# Substitutions in a minibinder against 7-methyl-GTP pyrophosphatase

The target is bacterial 7-methyl-GTP pyrophosphatase.

Target sequence: MAKRLVLASTSPFRAQILRAAGVQFDAVASGVDEKAIVMDDPARTAMARAEAKAIDVSGKNRDAVVIGADQTLSLGGRTFTKAVDINDARRRLLELSGQTHTLHSGIALAFDGKVIAATVVNVPMVMRRLSSGEIDRYLATGEWRGVVGCYQAENHGIQLFESIGGDTTAVVGLPMPQLLAALRSVGVNTLDAPVGPWALAAQG

Starting binder sequence: MKRINIKLGGIEVPVETKEELKRALKHGGADFIVGPNGEVIEVEDDEDRDYVDVEFRSKKNPDQETIWRLYKL

This is the structural model for those sequences.
Amino acid sequence: MAKRLVLASTSPFRAQILRAAGVQFDAVASGVDEKAIVMDDPARTAMARAEAKAIDVSGKNRDAVVIGADQTLSLGGRTFTKAVDINDARRRLLELSGQTHTLHSGIALAFDGKVIAATVVNVPMVMRRLSSGEIDRYLATGEWRGVVGCYQAENHGIQLFESIGGDTTAVVGLPMPQLLAALRSVGVNTLDAPVGPWALAAQG
Amino acid sequence: MKRINIKLGGIEVPVETKEELKRALKHGGADFIVGPNGEVIEVEDDEDRDYVDVEFRSKKNPDQETIWRLYKL
């Protein structure tokens, strides 16, 4: 199997989650046009985009296990994209207010240009009914920028929710229990694998 | 369904039916993918594809569902 891990993402959130878990990796941007990849449903769209990113970077890093990731958001069959400005973010939060939407957090592993594992985690998100004033105050934090759903549940955005039906890492965009299970299924155990500097410490 | 190979703790386990796949996953196979509380909801197989999608629900997180893509040999 591969000797090192590469994250096919420049997302600081995903890199931070991996780093906090003590996983050694290199981060590399993919060249994939994500918007061109749309499948029958939002969960499979997230998985397909994760696969495409992993494959693209794996073709350029053939000695590594490459981690691809992507997150989509759906409400009633409609897929939401990142807001283009604060007015768009306001409209999206108004649509999500008082509703249960789903985050679809996809991951894929690729090696030598081929996908070797893929999964998507579907997390129901129950947003409480928000007043317009609450929406405006949340938008003023700036947390809406650059994220699907216009919130960061790991930060101030937790205050928007009545309940979250899944684990926090999936909500943030890198489902760690599933990623670590996928890695083990292909022979990589980051607690005792020879990937990165901690492999030498485990031997010693 | 077409023959599928599943790695369970580093051992490849061939299955030829959805029922065999569900049994393999139930007898500890799910532990390597979703943990000991994983429950198979549905197996989606299309003979023209080189994979099977398996939907799981965790008893620990029953509102959270996952889809695992298991590749055929």

All structures and binding effects described here are predicted by computation rather than measured in a laboratory.

## Glycine 35 to glutamate, proline 36 to leucine

In the starting binder, neither loop residue steadily contacts the target. Replacing both is predicted to stabilize the complex, and this becomes the best design so far. Glu35 hydrogen-bonds to target Gln178, on a helix, while Leu36 makes no lasting contact. The new bond may help, although neither substitution is tested alone.

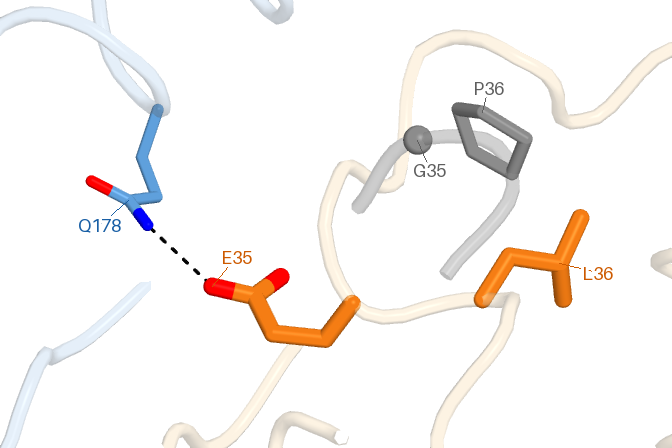
Glycine 35 to glutamate and proline 36 to leucine near target Gln178, with old side chains overlaid in gray, new ones orange and the target blue. The close-ups each come from a single predicted structure, whose polar contacts are dashed; a bond that most other predictions lack is treated as absent in the text.

## Threonine 66 to alanine, leucine 73 to asparagine

Binder Thr66, on the strand that pairs with the target, rests against target Val121; Leu73 has no steady partner. This design is predicted to bind much more weakly and is dropped. Ala66 still meets Val121, but the preceding loop loses contacts with target Pro124, Gly165 and Gly166. Alanine may support the strand less well than β-branched threonine.

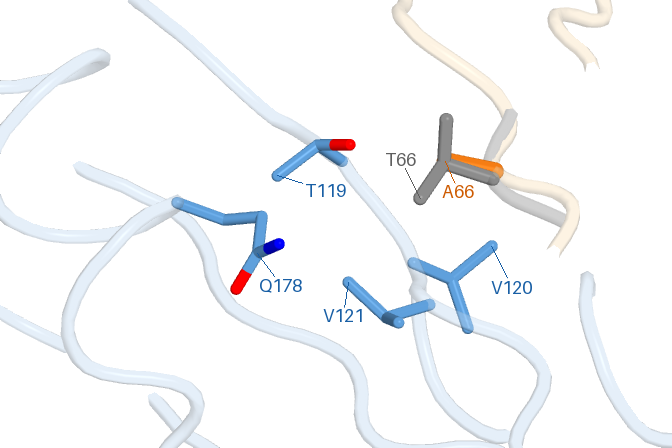
Threonine 66 to alanine beside target Val121.

## Valine 34 to phenylalanine, tryptophan 68 to aspartate

Binder Val34 grazes target Pro177, Gln178 and Ala181, while Trp68 lies against target Thr119, Gln178 and Ala182. The pair is predicted to be strongly deleterious and is discarded. No reliable bound arrangement emerges, perhaps because a small, charged aspartate cannot span the target's strand and helix as tryptophan does.

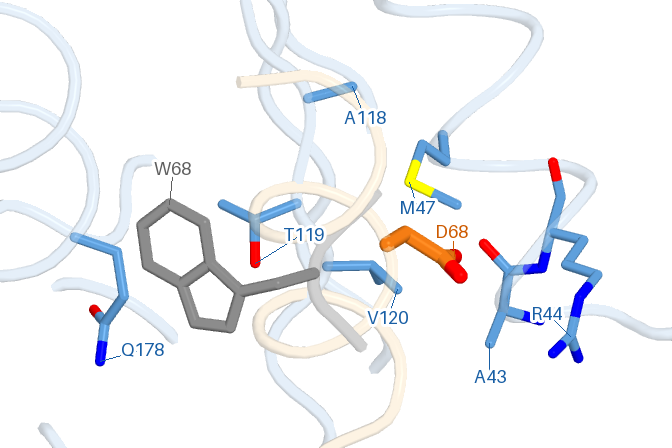
Tryptophan 68 to aspartate, overlaid on the earlier pose near target Thr119 and Gln178.

## Asparagine 61 to tyrosine, glutamate 65 to threonine, leucine 73 to asparagine

Of these binder residues, only Glu65 has a steady contact, a backbone hydrogen bond with target Asn122. Tighter binding is predicted, and all three substitutions are carried forward. Tyr61 lies against the target loop at Gly166 and Asp167, Thr65 adds a second hydrogen bond to Asn122, and Asn73 remains free. The aromatic ring and the strand-favoring threonine may both contribute.

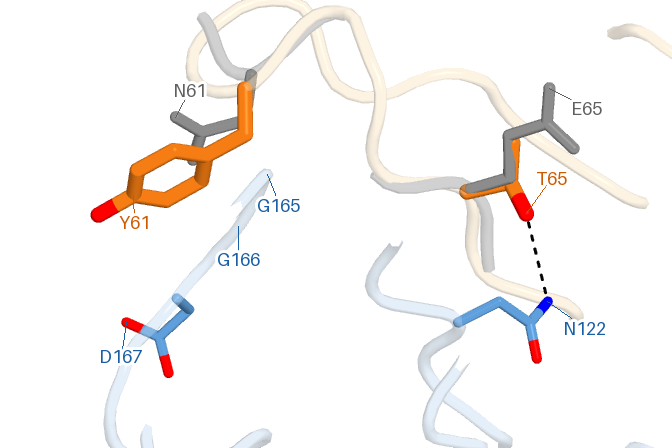
Glutamate 65 to threonine and asparagine 61 to tyrosine near target Asn122, Gly166 and Asp167.

## Tryptophan 68 to threonine, arginine 69 to leucine

Binder Trp68 spans the target's strand and helix. Arg69 forms a salt bridge with target Glu51 and touches Met47 and Ala118. The substitutions are predicted to destabilize the complex greatly and are not kept. Thr68 hydrogen-bonds to target Thr119, Leu69 retains only Met47, and the binder shifts, losing contacts with target Gln178 and Ser185. Lost bulk and lost charge probably both matter.

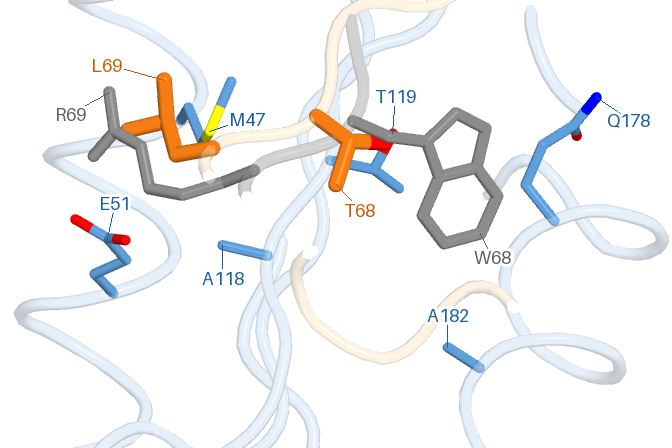
Arginine 69 to leucine and tryptophan 68 to threonine near target Met47, Glu51 and Thr119.

## Glutamate 55 to tyrosine, glutamine 64 to asparagine, arginine 69 to aspartate

Binder Glu55 brushes target Asn122, and Arg69 pairs with target Glu51. Binder Gln64 touches target Val121, Val123 and Gly166 and hydrogen-bonds to the Asp167 backbone. Predicted binding is far weaker, so the design is set aside. It has no dependable pose; aspartate may repel Glu51, and asparagine may fall short of Asp167.

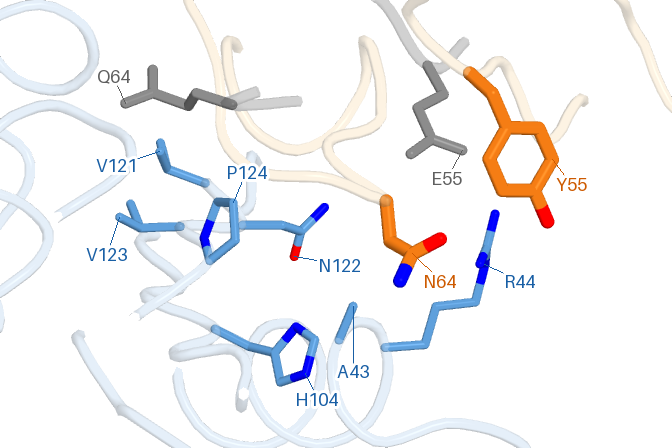
Glutamine 64 to asparagine and glutamate 55 to tyrosine, overlaid on the earlier pose near target Val121, Asn122 and Val123.

## Glutamine 64 to isoleucine, arginine 69 to histidine

Binder Gln64 and Arg69 bond to target Asp167 and Glu51, respectively. Their replacement is predicted to be highly deleterious and is not retained. Ile64 touches only target Gly166, while His69 keeps its packing but trades the salt bridge for a hydrogen bond. Both ends of the paired strand probably lose anchoring.

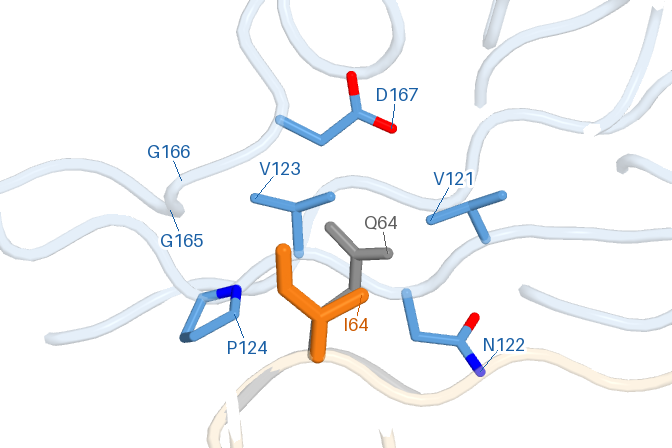
Glutamine 64 to isoleucine near target Val123, Gly166 and Asp167.

## Glycine 9 to asparagine, threonine 66 to glutamine

Binder Gly9 lies in a loop without steady target contact, and Thr66 meets target Val121. This design is predicted to bind more weakly and is dropped. Gln66 still touches Val121, but binder Val34 and Glu35 lose target Gln178, and Arg69 loses target Met47. Removing β-branching may alter how the strand sits.

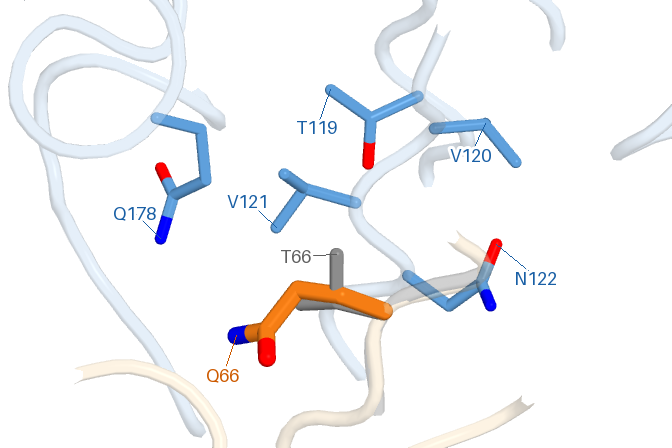
Threonine 66 to glutamine near target Val121 and Gln178.

## Valine 34 to glutamate, threonine 66 to leucine, tryptophan 68 to phenylalanine

Binder Val34 now rests on target Pro177 and Gln178, Thr66 on Val121, and Trp68 on Thr119, Gln178 and Ala182. The prediction is a less stable complex, and the best design so far stands. Leu66 additionally reaches Gln178, but Glu34 disengages and Phe68 keeps only Thr119. Reduced helix coverage may outweigh gains such as a salt bridge between binder Glu35 and target Arg184.

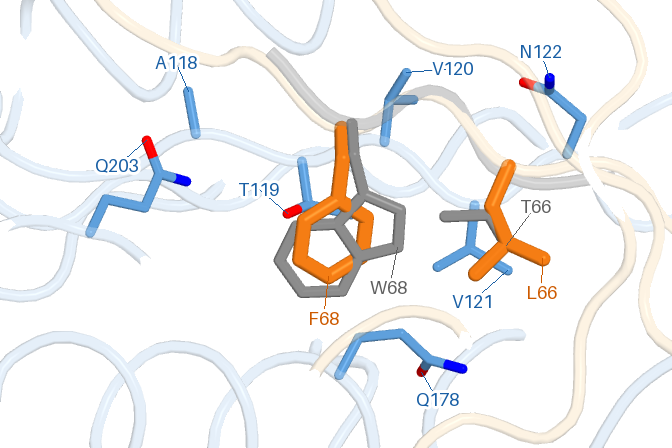
Threonine 66 to leucine and tryptophan 68 to phenylalanine near target Thr119, Val121 and Gln178.

## Lysine 7 to tyrosine, aspartate 63 to serine

Lys7, on the binder's first strand, has no steady partner, while loop residue Asp63 touches target Pro124. The pair is predicted to be beneficial and joins the best design so far. Ser63 keeps that contact, Tyr7 makes none, and binder Tyr71 gains one with target Ala117. These small differences do not clearly explain the result.

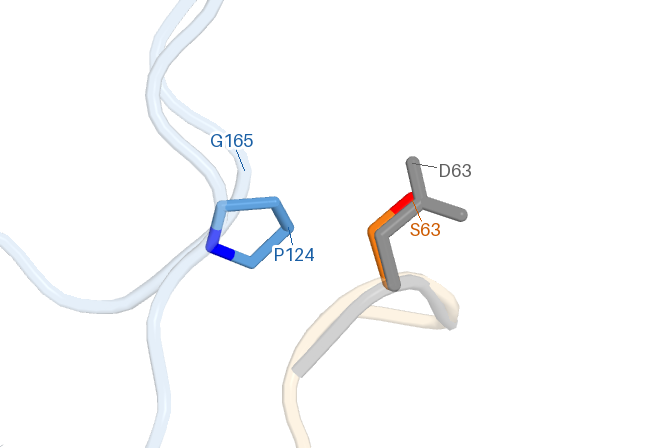
Aspartate 63 to serine near target Pro124 and Gly165.

## Aspartate 53 to glutamate, glutamate 55 to histidine, tryptophan 68 to histidine

Binder Asp53 forms a salt bridge with target Arg44, Glu55 skims target Asn122, and Trp68 covers target Thr119, Gln178 and Ala182. Much weaker binding is predicted, and the design is discarded. Glu53 preserves the bridge, and His55 grazes Arg44. His68 hydrogen-bonds to the target's Ala118 backbone but lacks tryptophan's packing, a plausible cause.

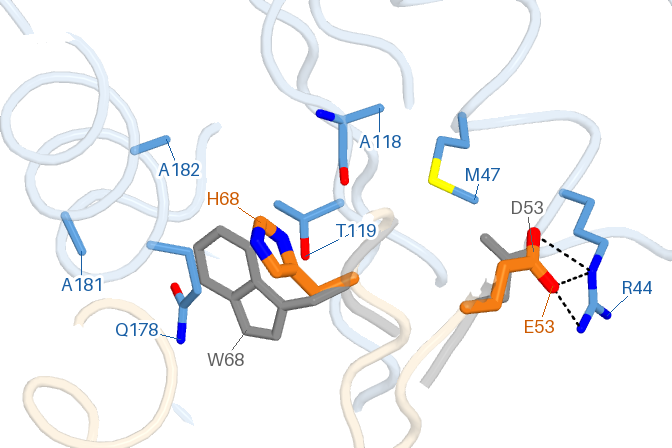
Tryptophan 68 to histidine and aspartate 53 to glutamate near target Ala118 and Arg44.

## Glutamate 44 to leucine, threonine 66 to methionine, tryptophan 68 to tyrosine

Binder Glu44 also pairs with target Arg44, while Thr66 and Trp68 lie along the target's strand. The combination is predicted to destabilize the complex severely and is not kept. Met66 still meets target Val121, but Leu44 cannot form the salt bridge and Tyr68 reaches only target Thr119. Either loss could be responsible.

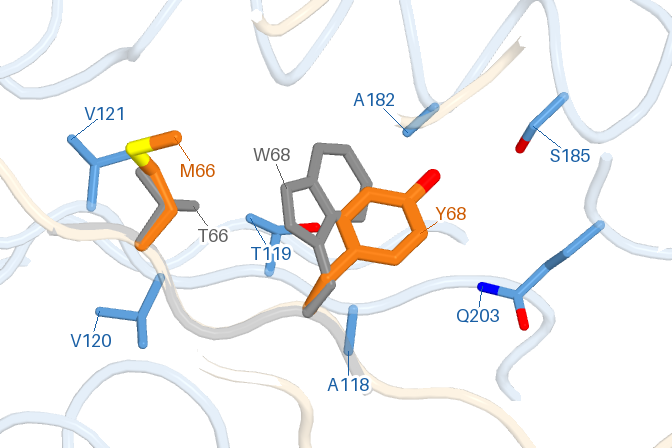
Tryptophan 68 to tyrosine and threonine 66 to methionine near target Thr119 and Val121.

## Tyrosine 61 to methionine, glutamine 64 to leucine, tyrosine 71 to phenylalanine

Binder Tyr61 and Gln64 hold the target loop around Gly166; Tyr71 hydrogen-bonds to target Glu51 and touches Ala117. Predicted to be strongly deleterious, these substitutions are dropped. The binder cannot be placed with confidence, possibly because leucine and phenylalanine lack the hydrogen-bonding groups they replace.

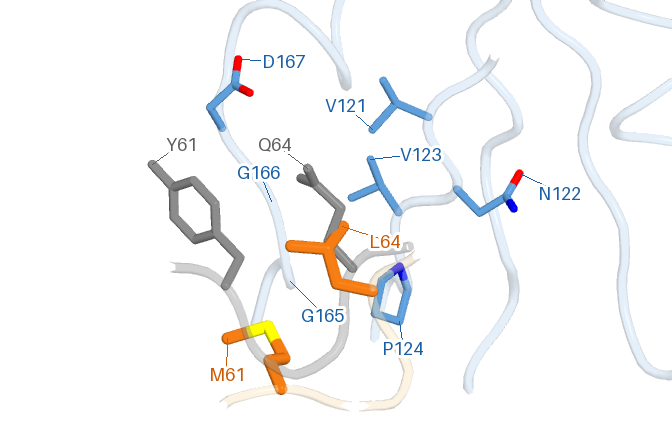
Glutamine 64 to leucine and tyrosine 61 to methionine near target Gly165, Gly166 and Asp167.

## Glycine 9 to asparagine, glutamate 12 to tryptophan

Neither binder Gly9 nor Glu12, on the second strand, steadily touches the target. The design is predicted to bind more weakly and is set aside. The new residues make no lasting contact either, and binder Tyr71 loses target Ala117. The contacts offer little explanation.

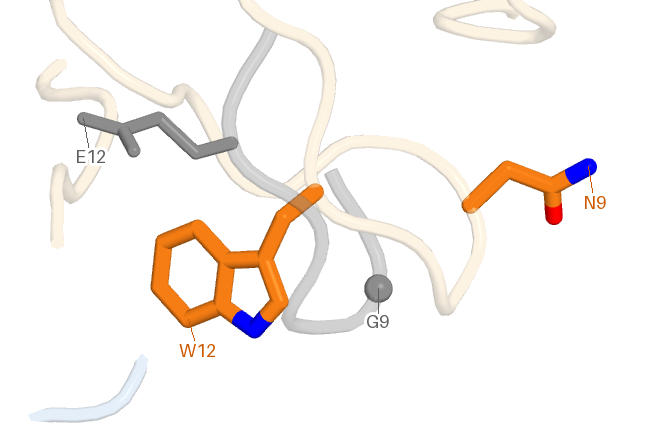
Glycine 9 to asparagine and glutamate 12 to tryptophan, with the old binder overlaid and no target residue nearby.

## Phenylalanine 32 to leucine, glutamine 64 to leucine, arginine 69 to methionine

Binder Phe32, in a loop, leans on target Ser185, while Gln64 and Arg69 bond to target Asp167 and Glu51. A large destabilization is predicted, leaving the best design so far unchanged. No convincing pose results, plausibly because nonpolar side chains replace both polar anchors.

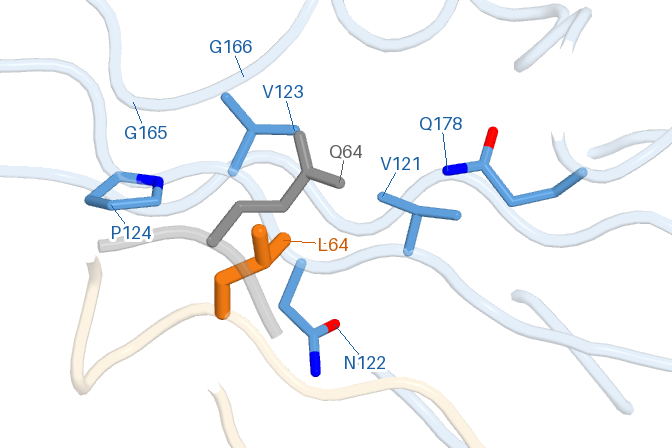
Glutamine 64 to leucine near target Val121, Val123 and Gly166.

## Phenylalanine 32 to leucine, arginine 69 to isoleucine

Binder Phe32 touches target Ser185, and Arg69 engages target Met47, Glu51 and Ala118. This pair is predicted to bind far more weakly and is not retained. Both new residues preserve the packing, but the Glu51 salt bridge disappears, and binder Val34 and Glu35 lose their helix contacts. Packing alone seems insufficient at position 69.

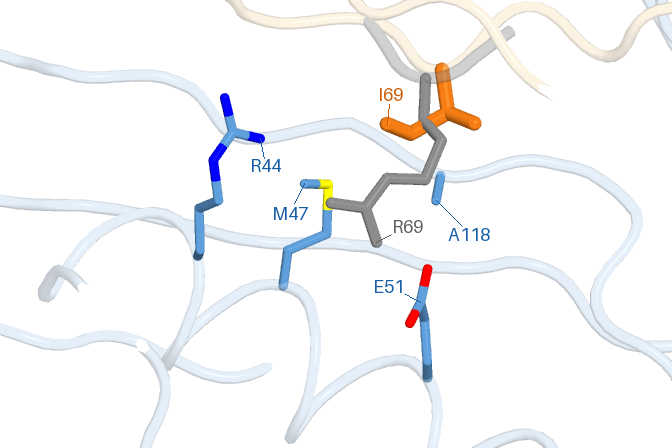
Arginine 69 to isoleucine near target Met47, Glu51 and Ala118.

## The best design and what the predictions favor

Best overall sequence: MKRINIYLGGIEVPVETKEELKRALKHGGADFIVELNGEVIEVEDDEDRDYVDVEFRSKKYPSQTTIWRLYKN

This design carries Tyr7, Glu35, Leu36, Tyr61, Ser63, Thr65 and Asn73. It has a confidently modelled interface and is predicted to bind much more tightly than the starting binder.

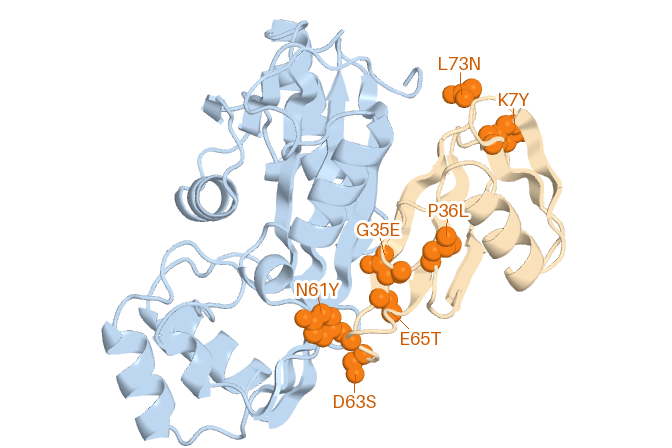
The final complex, with the target pale blue, the binder pale orange and substituted side chains as orange spheres.

The predictions favor a binder strand whose residues 65, 67 and 69 pair with the backbone of target Asn122, Val120 and Ala118. Because substitutions always come in groups, individual preferences are inferred. The main binder anchors appear to be glutamine at 64, bonding to the target loop; tryptophan at 68, spanning strand and helix; and arginine at 69, which joins Tyr71 in engaging target Glu51.

Around these, the predictions favor threonines at binder positions 65 and 66, tyrosine at 61, acidic residues at 44 and 53 facing target Arg44, and binder Phe32, Val34 and Glu35 along the helix bearing target Gln178. They disfavor smaller side chains at 68, loss of positive charge at 69, shorter or nonpolar residues at 64, and alanine, glutamine, leucine or methionine at 66.